Scientist: How does an antibody grip a site where greasy side chains mingle with acidic groups and exposed backbone? The target is a DUF2642 domain-containing protein from Priestia.

Target sequence: MFESFLAAELTKHIGTPVEVAMSDGLVEGIITSVTGNLLTILQTVGYGYGTTTTPLTISIPAINFVTFSPVA

Starting antibody Fv: VH: QVQLQQSGAELVKPGASVKLSCTPSGFSITENYIQWVKQRPEQGLEWIGRIFPYAGNTKYDPKFQGKATITADTSSNTAYLQLSSLTSEDTAVYYCASTPLSYEGNYGMDYWGQGTTVTVSS VL: DIEMTQSPSSLGVSVGEKVTMSCKSSQNLLGNIGSRYYLAWYQQKPGQSPKLLIYWASTRHSGVPDRFTGTGSGTDFTLTISSVKAEDLAVYYCQQSYERPLTFGAGTKLELK

A model of the two together, with the target as the first chain:
Amino acid sequence: MFESFLAAELTKHIGTPVEVAMSDGLVEGIITSVTGNLLTILQTVGYGYGTTTTPLTISIPAINFVTFSPVA
Amino acid sequence: QVQLQQSGAELVKPGASVKLSCTPSGFSITENYIQWVKQRPEQGLEWIGRIFPYAGNTKYDPKFQGKATITADTSSNTAYLQLSSLTSEDTAVYYCASTPLSYEGNYGMDYWGQGTTVTVSS
Amino acid sequence: DIEMTQSPSSLGVSVGEKVTMSCKSSQNLLGNIGSRYYLAWYQQKPGQSPKLLIYWASTRHSGVPDRFTGTGSGTDFTLTISSVKAEDLAVYYCQQSYERPLTFGAGTKLELK
Repeated sequence: MFESFLAAELTKHIGTPVEVAMSDGLVEGIITSVTGNLLTILQTVGYGYGTTTTPLTISIPAINFVTFSPVA
Repeated sequence: QVQLQQSGAELVKPGASVKLSCTPSGFSITENYIQWVKQRPEQGLEWIGRIFPYAGNTKYDPKFQGKATITADTSSNTAYLQLSSLTSEDTAVYYCASTPLSYEGNYGMDYWGQGTTVTVSS
Repeated sequence: DIEMTQSPSSLGVSVGEKVTMSCKSSQNLLGNIGSRYYLAWYQQKPGQSPKLLIYWASTRHSGVPDRFTGTGSGTDFTLTISSVKAEDLAVYYCQQSYERPLTFGAGTKLELK
């Protein structure tokens, strides 16, 4: 139930920068797809210009909460 | 050397459509947002919208909904702006610009194309 | 939409002078991820495309000389050129990226006296 609401909400925000909180840490990146119970982000490392990106797949049931950037 | 190369000037009739192109060199469009900005002569800058080419997602200023269509072809590393139903109000310089991906996402537009002049004649 | 108000609309200056120009937004530009103000400054010389000078209100873009300084917070922002050079003659625009649509100020034109 929480997972299905979260998956729908994440799908609305494809292309949006986010912070994804899980029990083992915080992951930062840009949402690229939602398929089933899997969220894919381009994980960003660093600040400003020179940021590197790495695709990361996250189990939606493992997410505690998500913070969305207001724009981008 | 990093550049965004835009297509050449357009002289078009009212009611026609035009499709402008923007091809970066030195980076992949899938590592950026690509944004489009309109500037009329002696006027300021208006944001049209942007595409996130990695996922194909677009966002527009509501004023340009129905006027502008932004697309990208990642295999050719090229973004496009299509303008439909042209009127004299569409006569302007159109810029593409890149914004690097970051979770904070809001740095501004770091590289700009040279601009494409569209002239809508009667 | 967030309205961006720049002043003055034009400035006459001599080479070597210090100049300041103002940009005010109709609402606070403080983002909710990090502690960033989503405010950028651009320089546009005649016949050229805009060039990014400052982002996040105060961070210089790569290659921008240190005579360009962005300051401010909330709704009030300032671009300062500590000692103007002839190559700095341009129109300067501020721009918010806090919410869509992204909006620009009307510009401040810097001219020689």

Colleague: It has to cover nonpolar surface without stranding polar groups. All structures and binding effects here are computed, not measured. Numbering runs sequentially along each chain; H: marks the heavy chain, L: the light, and target residues have no prefix.

Scientist: The first trial makes H:Y107T and L:H61D. What happens?

Colleague: Predicted affinity holds steady. Threonine loses the tyrosine's contact with G48, apparently a dispensable one, and neither residue at L:61 engages the target. The starting design remains the current lead.

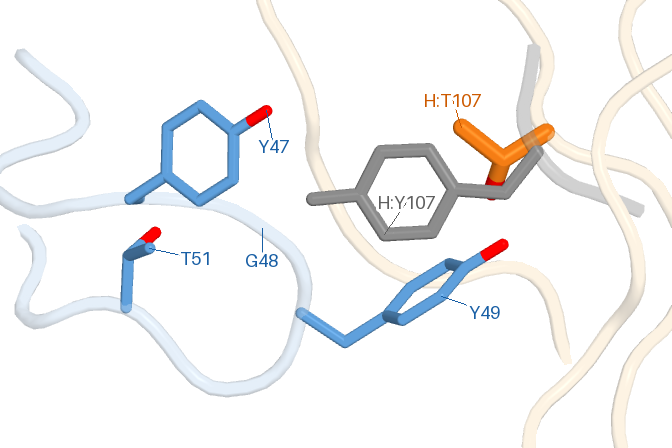
H:Y107T near target Y47, G48 and Y49, with the old side chain gray, the new one orange and the target blue. These views use one predicted model apiece and draw its polar contacts as dashes; the text counts only contacts that most of the models share.

Scientist: And H:E104Q with L:Y38D?

Colleague: Predicted affinity is about the same. H:104 goes from grazing S69 to grazing Y47. Aspartate gives up the L:Y38 ring's packing on P70, and L:R100 slips off V71, at little apparent cost.

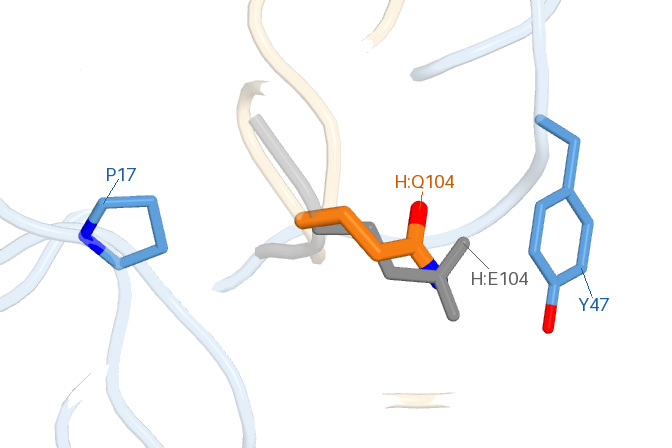
H:E104Q with target P17 and Y47.

Scientist: What about H:N106Y and H:Y107T?

Colleague: They leave predicted affinity level. H:N106 hydrogen-bonds to the V71 backbone and packs against V71 and A72; tyrosine keeps only the A72 contact. Threonine again loses G48.

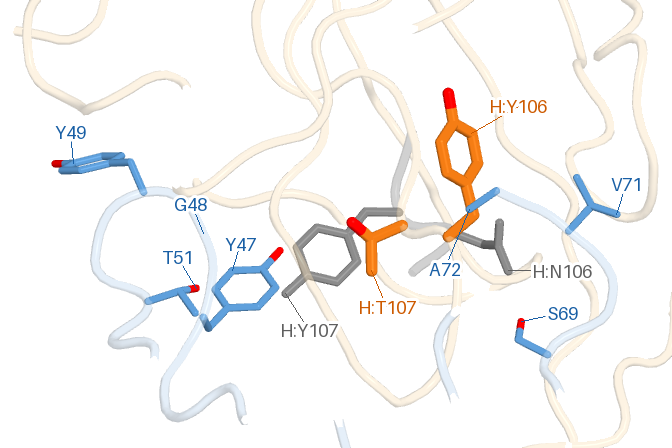
H:N106Y and H:Y107T with target G48, V71 and A72.

Scientist: H:Y54V together with H:Y107F?

Colleague: There is no real shift in predicted affinity. The shorter valine still meets T32 but no longer reaches L42. Phenylalanine rests on G48 as tyrosine does, so that contact needs no hydroxyl.

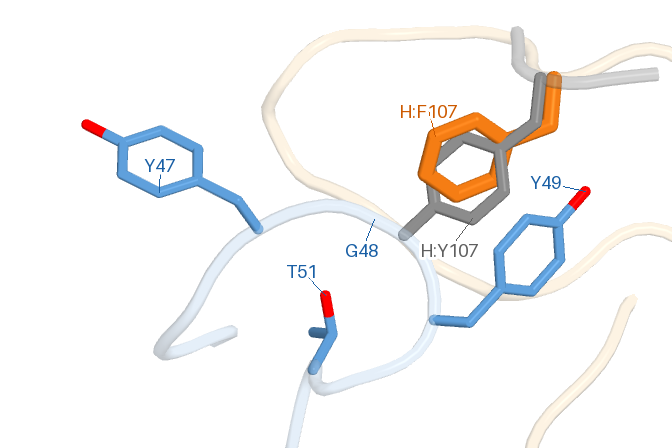
H:Y107F beside target Y47, G48 and Y49.

Scientist: Suppose we combine H:N106F, H:Y107T and L:R100T.

Colleague: Predicted affinity stays put. Phenylalanine keeps the V71 packing without asparagine's hydrogen bond, and H:T107 only brushes G48. L:T100 loses arginine's contact with V71 and its bond to the A72 backbone. A new bond from H:N57 to the I14 backbone may partly compensate.

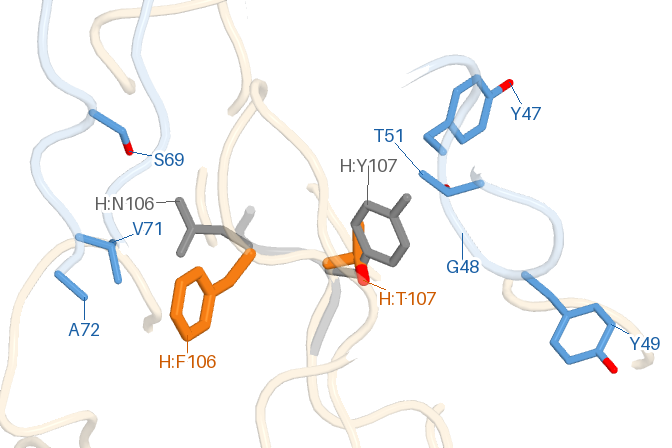
H:Y107T and H:N106F with target G48, V71 and A72.

Scientist: How do H:Y33W, H:S102R and H:G105D fare?

Colleague: Predicted affinity falls, and no reliable pose emerges. In the current lead, H:Y33 bonds to the G15 backbone and packs on I30 and A72, while H:S102 and H:G105 skim P17. All three replacements are larger, so crowding is plausible.

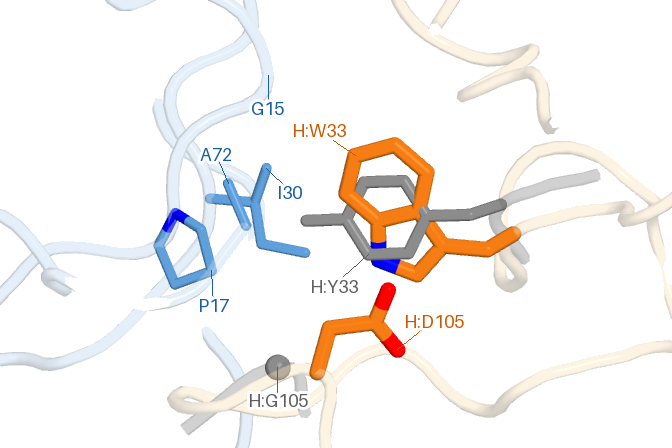
H:Y33W and H:G105D with target G15, P17, I30 and A72.

Scientist: Next, H:P100G and H:Y103F?

Colleague: Predicted affinity falls sharply, with the binding position uncertain. H:P100 hardly touches Y49, but glycine could loosen the third heavy-chain loop. There H:Y103 lies against E28 and bonds through its backbone to T44. Either change could be responsible.

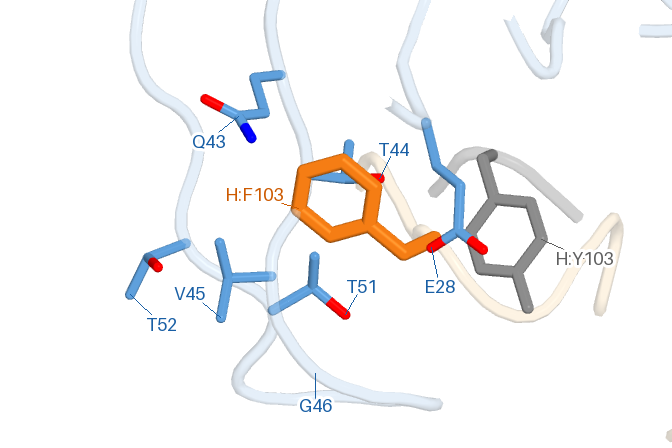
H:Y103F overlaid on the earlier design's pose, near target E28 and T44.

Scientist: What follows from H:Y54H, L:N32S and L:Y38G?

Colleague: A large fall in predicted affinity, without a dependable pose. The original residues cover T32 and L42 through H:Y54, P70 through L:Y38 and L:N32, and the F68 backbone through an L:N32 hydrogen bond. Shrinking all three may remove too much at once.

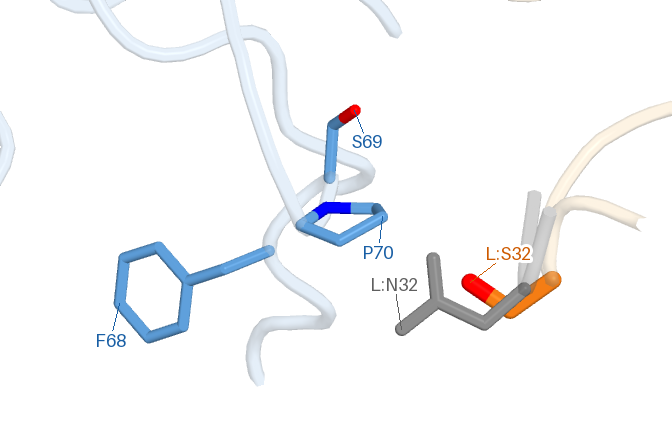
L:N32S overlaid on the earlier design's pose, with target F68, S69 and P70.

Scientist: Take H:Y103D, H:Y107H and L:Y38H.

Colleague: Predicted affinity falls steeply, and the complex cannot be placed with confidence. The tyrosines being replaced pack on E28, G48 and P70, respectively. Aspartate beside E28 could repel it, though the histidines may also contribute.

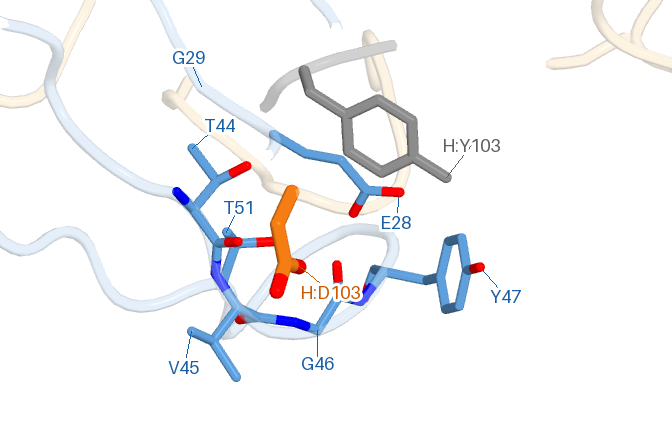
H:Y103D overlaid on the earlier design's pose, near target E28 and T44.

Scientist: And H:F52R with H:N106Y?

Colleague: Predicted affinity falls a long way, leaving no trustworthy pose. H:F52 normally covers G15, I30 and T32. Since H:N106Y is tolerated in an earlier combination, I suspect the arginine, which would bring charge onto a largely nonpolar patch.

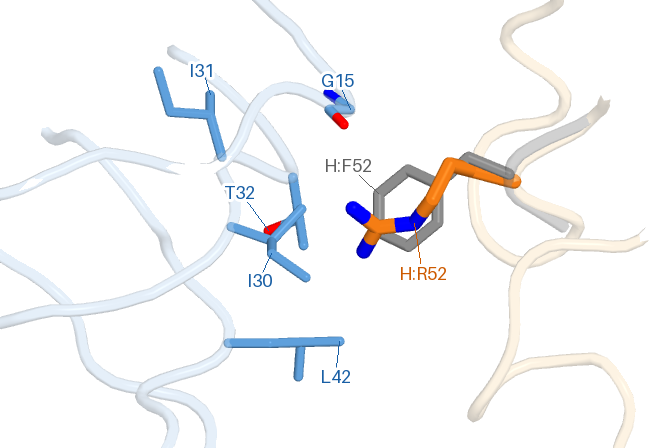
H:F52R overlaid on the earlier design's pose, with target G15, I30 and T32.

Scientist: What do H:N57M and H:Y103M do?

Colleague: They bring a heavy fall in predicted affinity and an unresolved pose. Flexible methionines may fit poorly where asparagine meets I14 and tyrosine meets E28, but the two effects cannot be separated.

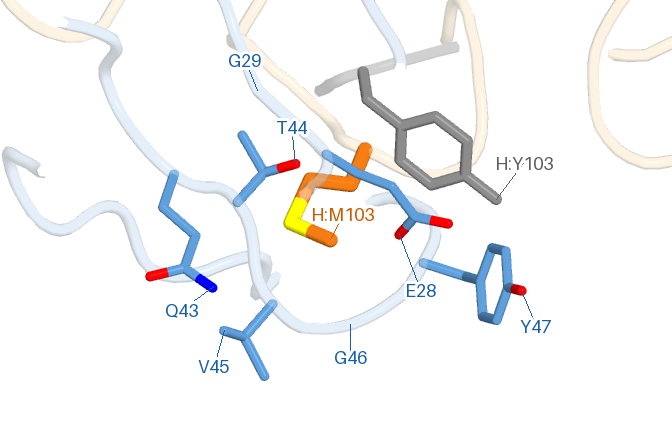
H:Y103M overlaid on the earlier design's pose, near target E28 and T44.

Scientist: How about H:Y54H with H:L101Q?

Colleague: Predicted affinity falls far, again without a settled pose. H:L101 packs on I30, and H:Y54 on T32 and L42. Both replacements are more polar, which probably suits that greasy surface badly.

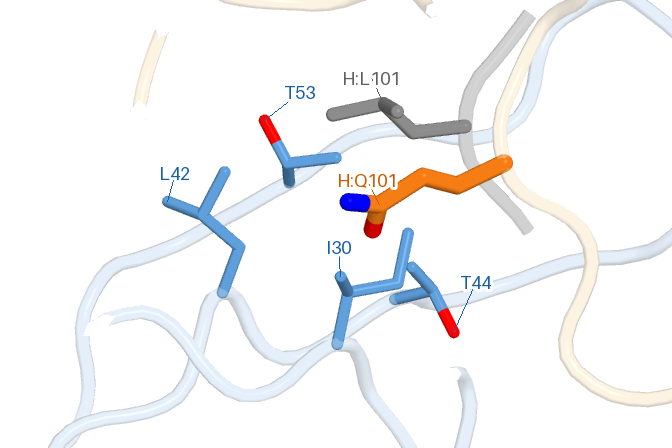
H:L101Q overlaid on the earlier design's pose, with target I30, L42 and T44.

Scientist: Then L:G34K and L:R100W?

Colleague: Predicted affinity rises. Lysine forms a salt bridge with E28 where glycine has no lasting contact. Tryptophan keeps arginine's packing on V71 but drops the bond to the A72 backbone. Either may help, and both enter the current lead.

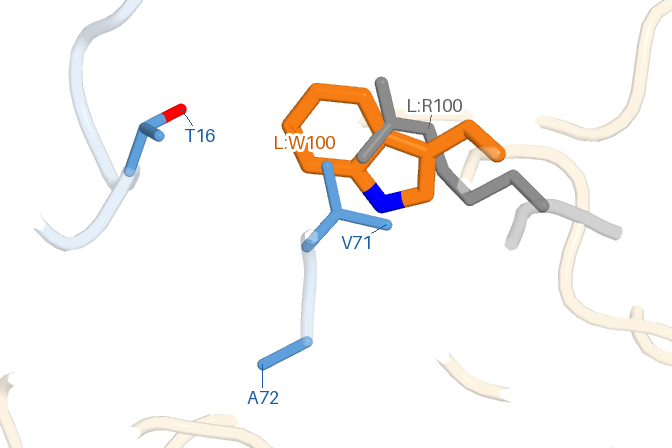
L:R100W with target T16, V71 and A72.

Scientist: On that design, H:F52L and H:Y103V?

Colleague: Predicted affinity is essentially unchanged, so neither is kept. Leucine holds G15 but loses I30 and T32. Valine retains packing on E28 and G29, without the hydrogen bond tyrosine now makes to E28, and L:I33 picks up F68. Neither ring seems indispensable.

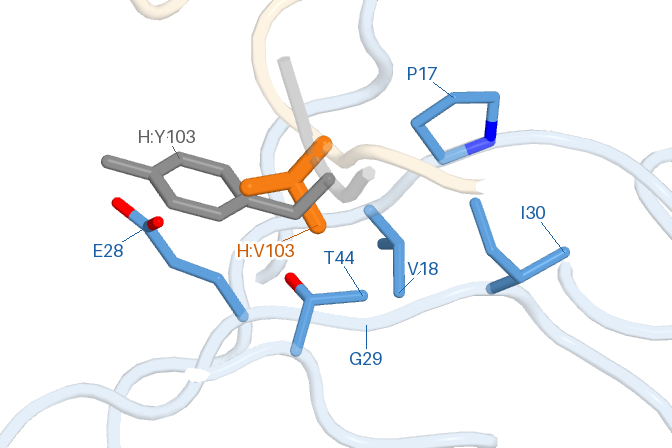
H:Y103V with target E28, G29 and T44.

Scientist: What comes of H:N57D and L:W100F?

Colleague: A rise in predicted affinity, and both are carried forward. Aspartate meets I14 just as asparagine does. Phenylalanine touches A72 as well as V71, so the smaller ring may fit the target's tail better, though its effect isn't isolated.

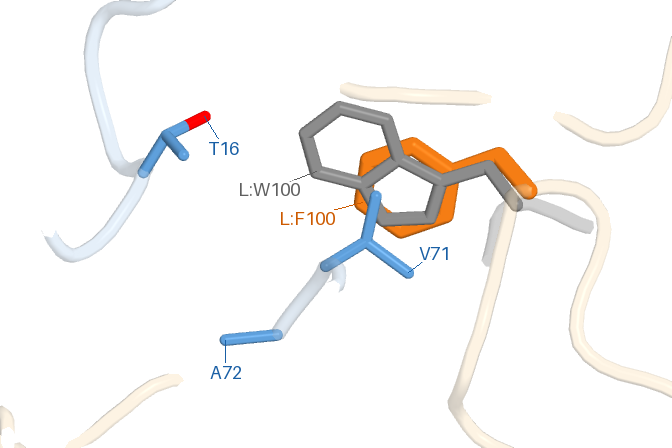
L:W100F with target T16, V71 and A72.

Scientist: And H:A55D with H:Y111D?

Colleague: Predicted affinity falls markedly. Alanine's packing on T32 gives way to glancing contacts, and H:111 loses Y49. The L:K34 salt bridge and L:I33 packing on V18 also vanish. Charged groups seem poor substitutes for these packing side chains.

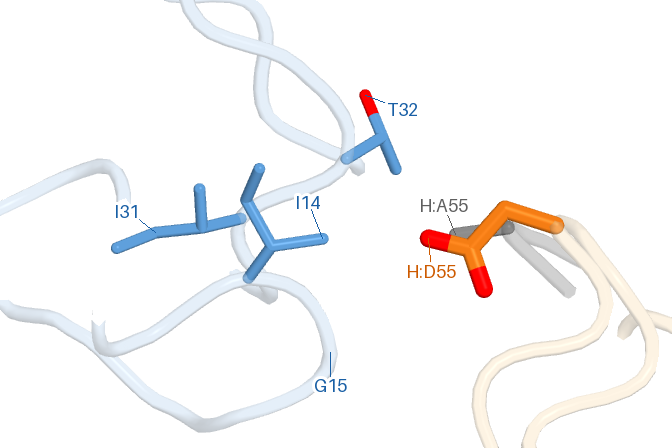
H:A55D with target I14, I31 and T32.

Scientist: What about H:N32G, H:Y107V and L:L102W?

Colleague: Predicted affinity rises, and all three join the current lead. Tryptophan packs on V71 and A72, where leucine only grazes V71. Valine keeps tyrosine's contact with Y47, and H:32 stays clear of the target. H:R50 gains A72 packing and a bond to the I14 backbone, while H:S98 meets Y49. The added packing may explain the gain, which comes despite losing the L:K34 salt bridge.

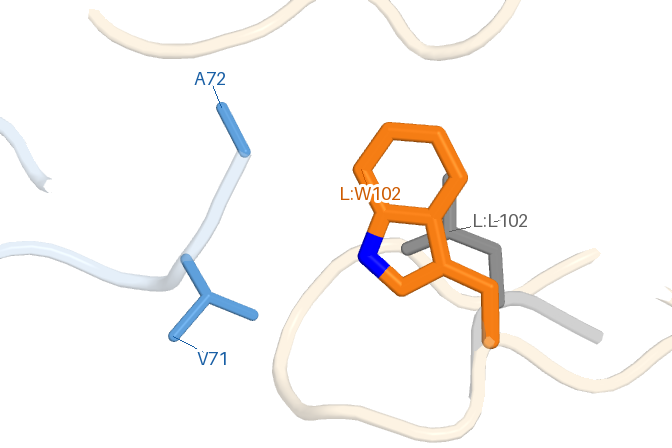
L:L102W with target V71 and A72.

Scientist: And H:Y33V, H:Y103L and L:S97F?

Colleague: Predicted affinity falls substantially. Valine loses H:Y33's bond to the G15 backbone and its packing on G15 and A72, my likeliest explanation. L:97 still only skims P70 and V71, and H:L101 leaves T44. Leucine at H:103 spreads from T44 onto E28, G29 and I30, and the L:K34 salt bridge returns, but these gains evidently fall short.

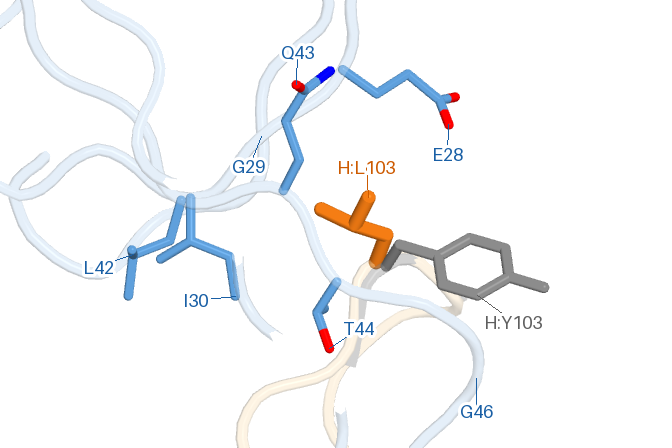
H:Y103L with target E28, G29, I30 and T44.

Scientist: Which design comes out best overall?

Colleague: The one carrying H:N32G, H:N57D, H:Y107V, L:G34K, L:R100F and L:L102W. Its predicted affinity is far above the starting design's, and its modelled interface is confident.

Final sequence: VH: QVQLQQSGAELVKPGASVKLSCTPSGFSITEGYIQWVKQRPEQGLEWIGRIFPYAGDTKYDPKFQGKATITADTSSNTAYLQLSSLTSEDTAVYYCASTPLSYEGNVGMDYWGQGTTVTVSS VL: DIEMTQSPSSLGVSVGEKVTMSCKSSQNLLGNIKSRYYLAWYQQKPGQSPKLLIYWASTRHSGVPDRFTGTGSGTDFTLTISSVKAEDLAVYYCQQSYEFPWTFGAGTKLELK

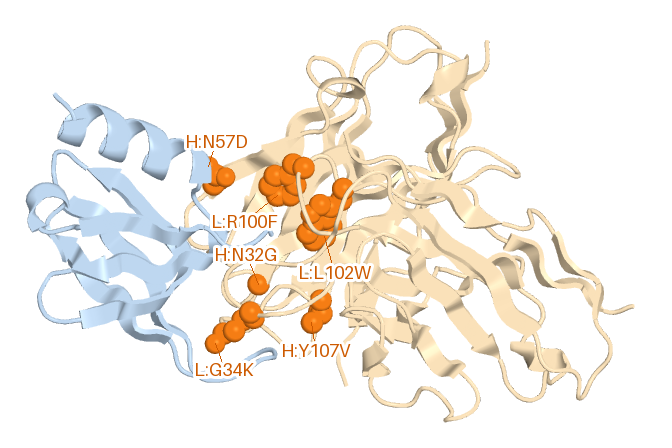
The final complex, with the target pale blue, the binder pale orange and side chains that differ from the start as orange spheres.

Scientist: So what does this target want from a binder?

Colleague: The predictions favor aromatic cover for its tail: L:F100 and L:W102 on V71 and A72, with L:Y38 and L:Y98 on P70. They favor uncharged packing from H:F52, H:Y54, H:A55 and H:L101 across I30, T32 and L42. Exposed target backbone takes hydrogen bonds from H:Y33, H:R50, H:N106 and L:N32, while H:S98, H:P100, H:D110 and H:Y111 gather around Y49.

H:107 accepts varied side chains, and the E28 salt bridge appears optional. Avoid charged or more polar replacements over the I30 and T32 patch, and be wary of replacing H:Y33 or putting an acid near E28. Those cautions are inferences, because each rests on changes made in combination.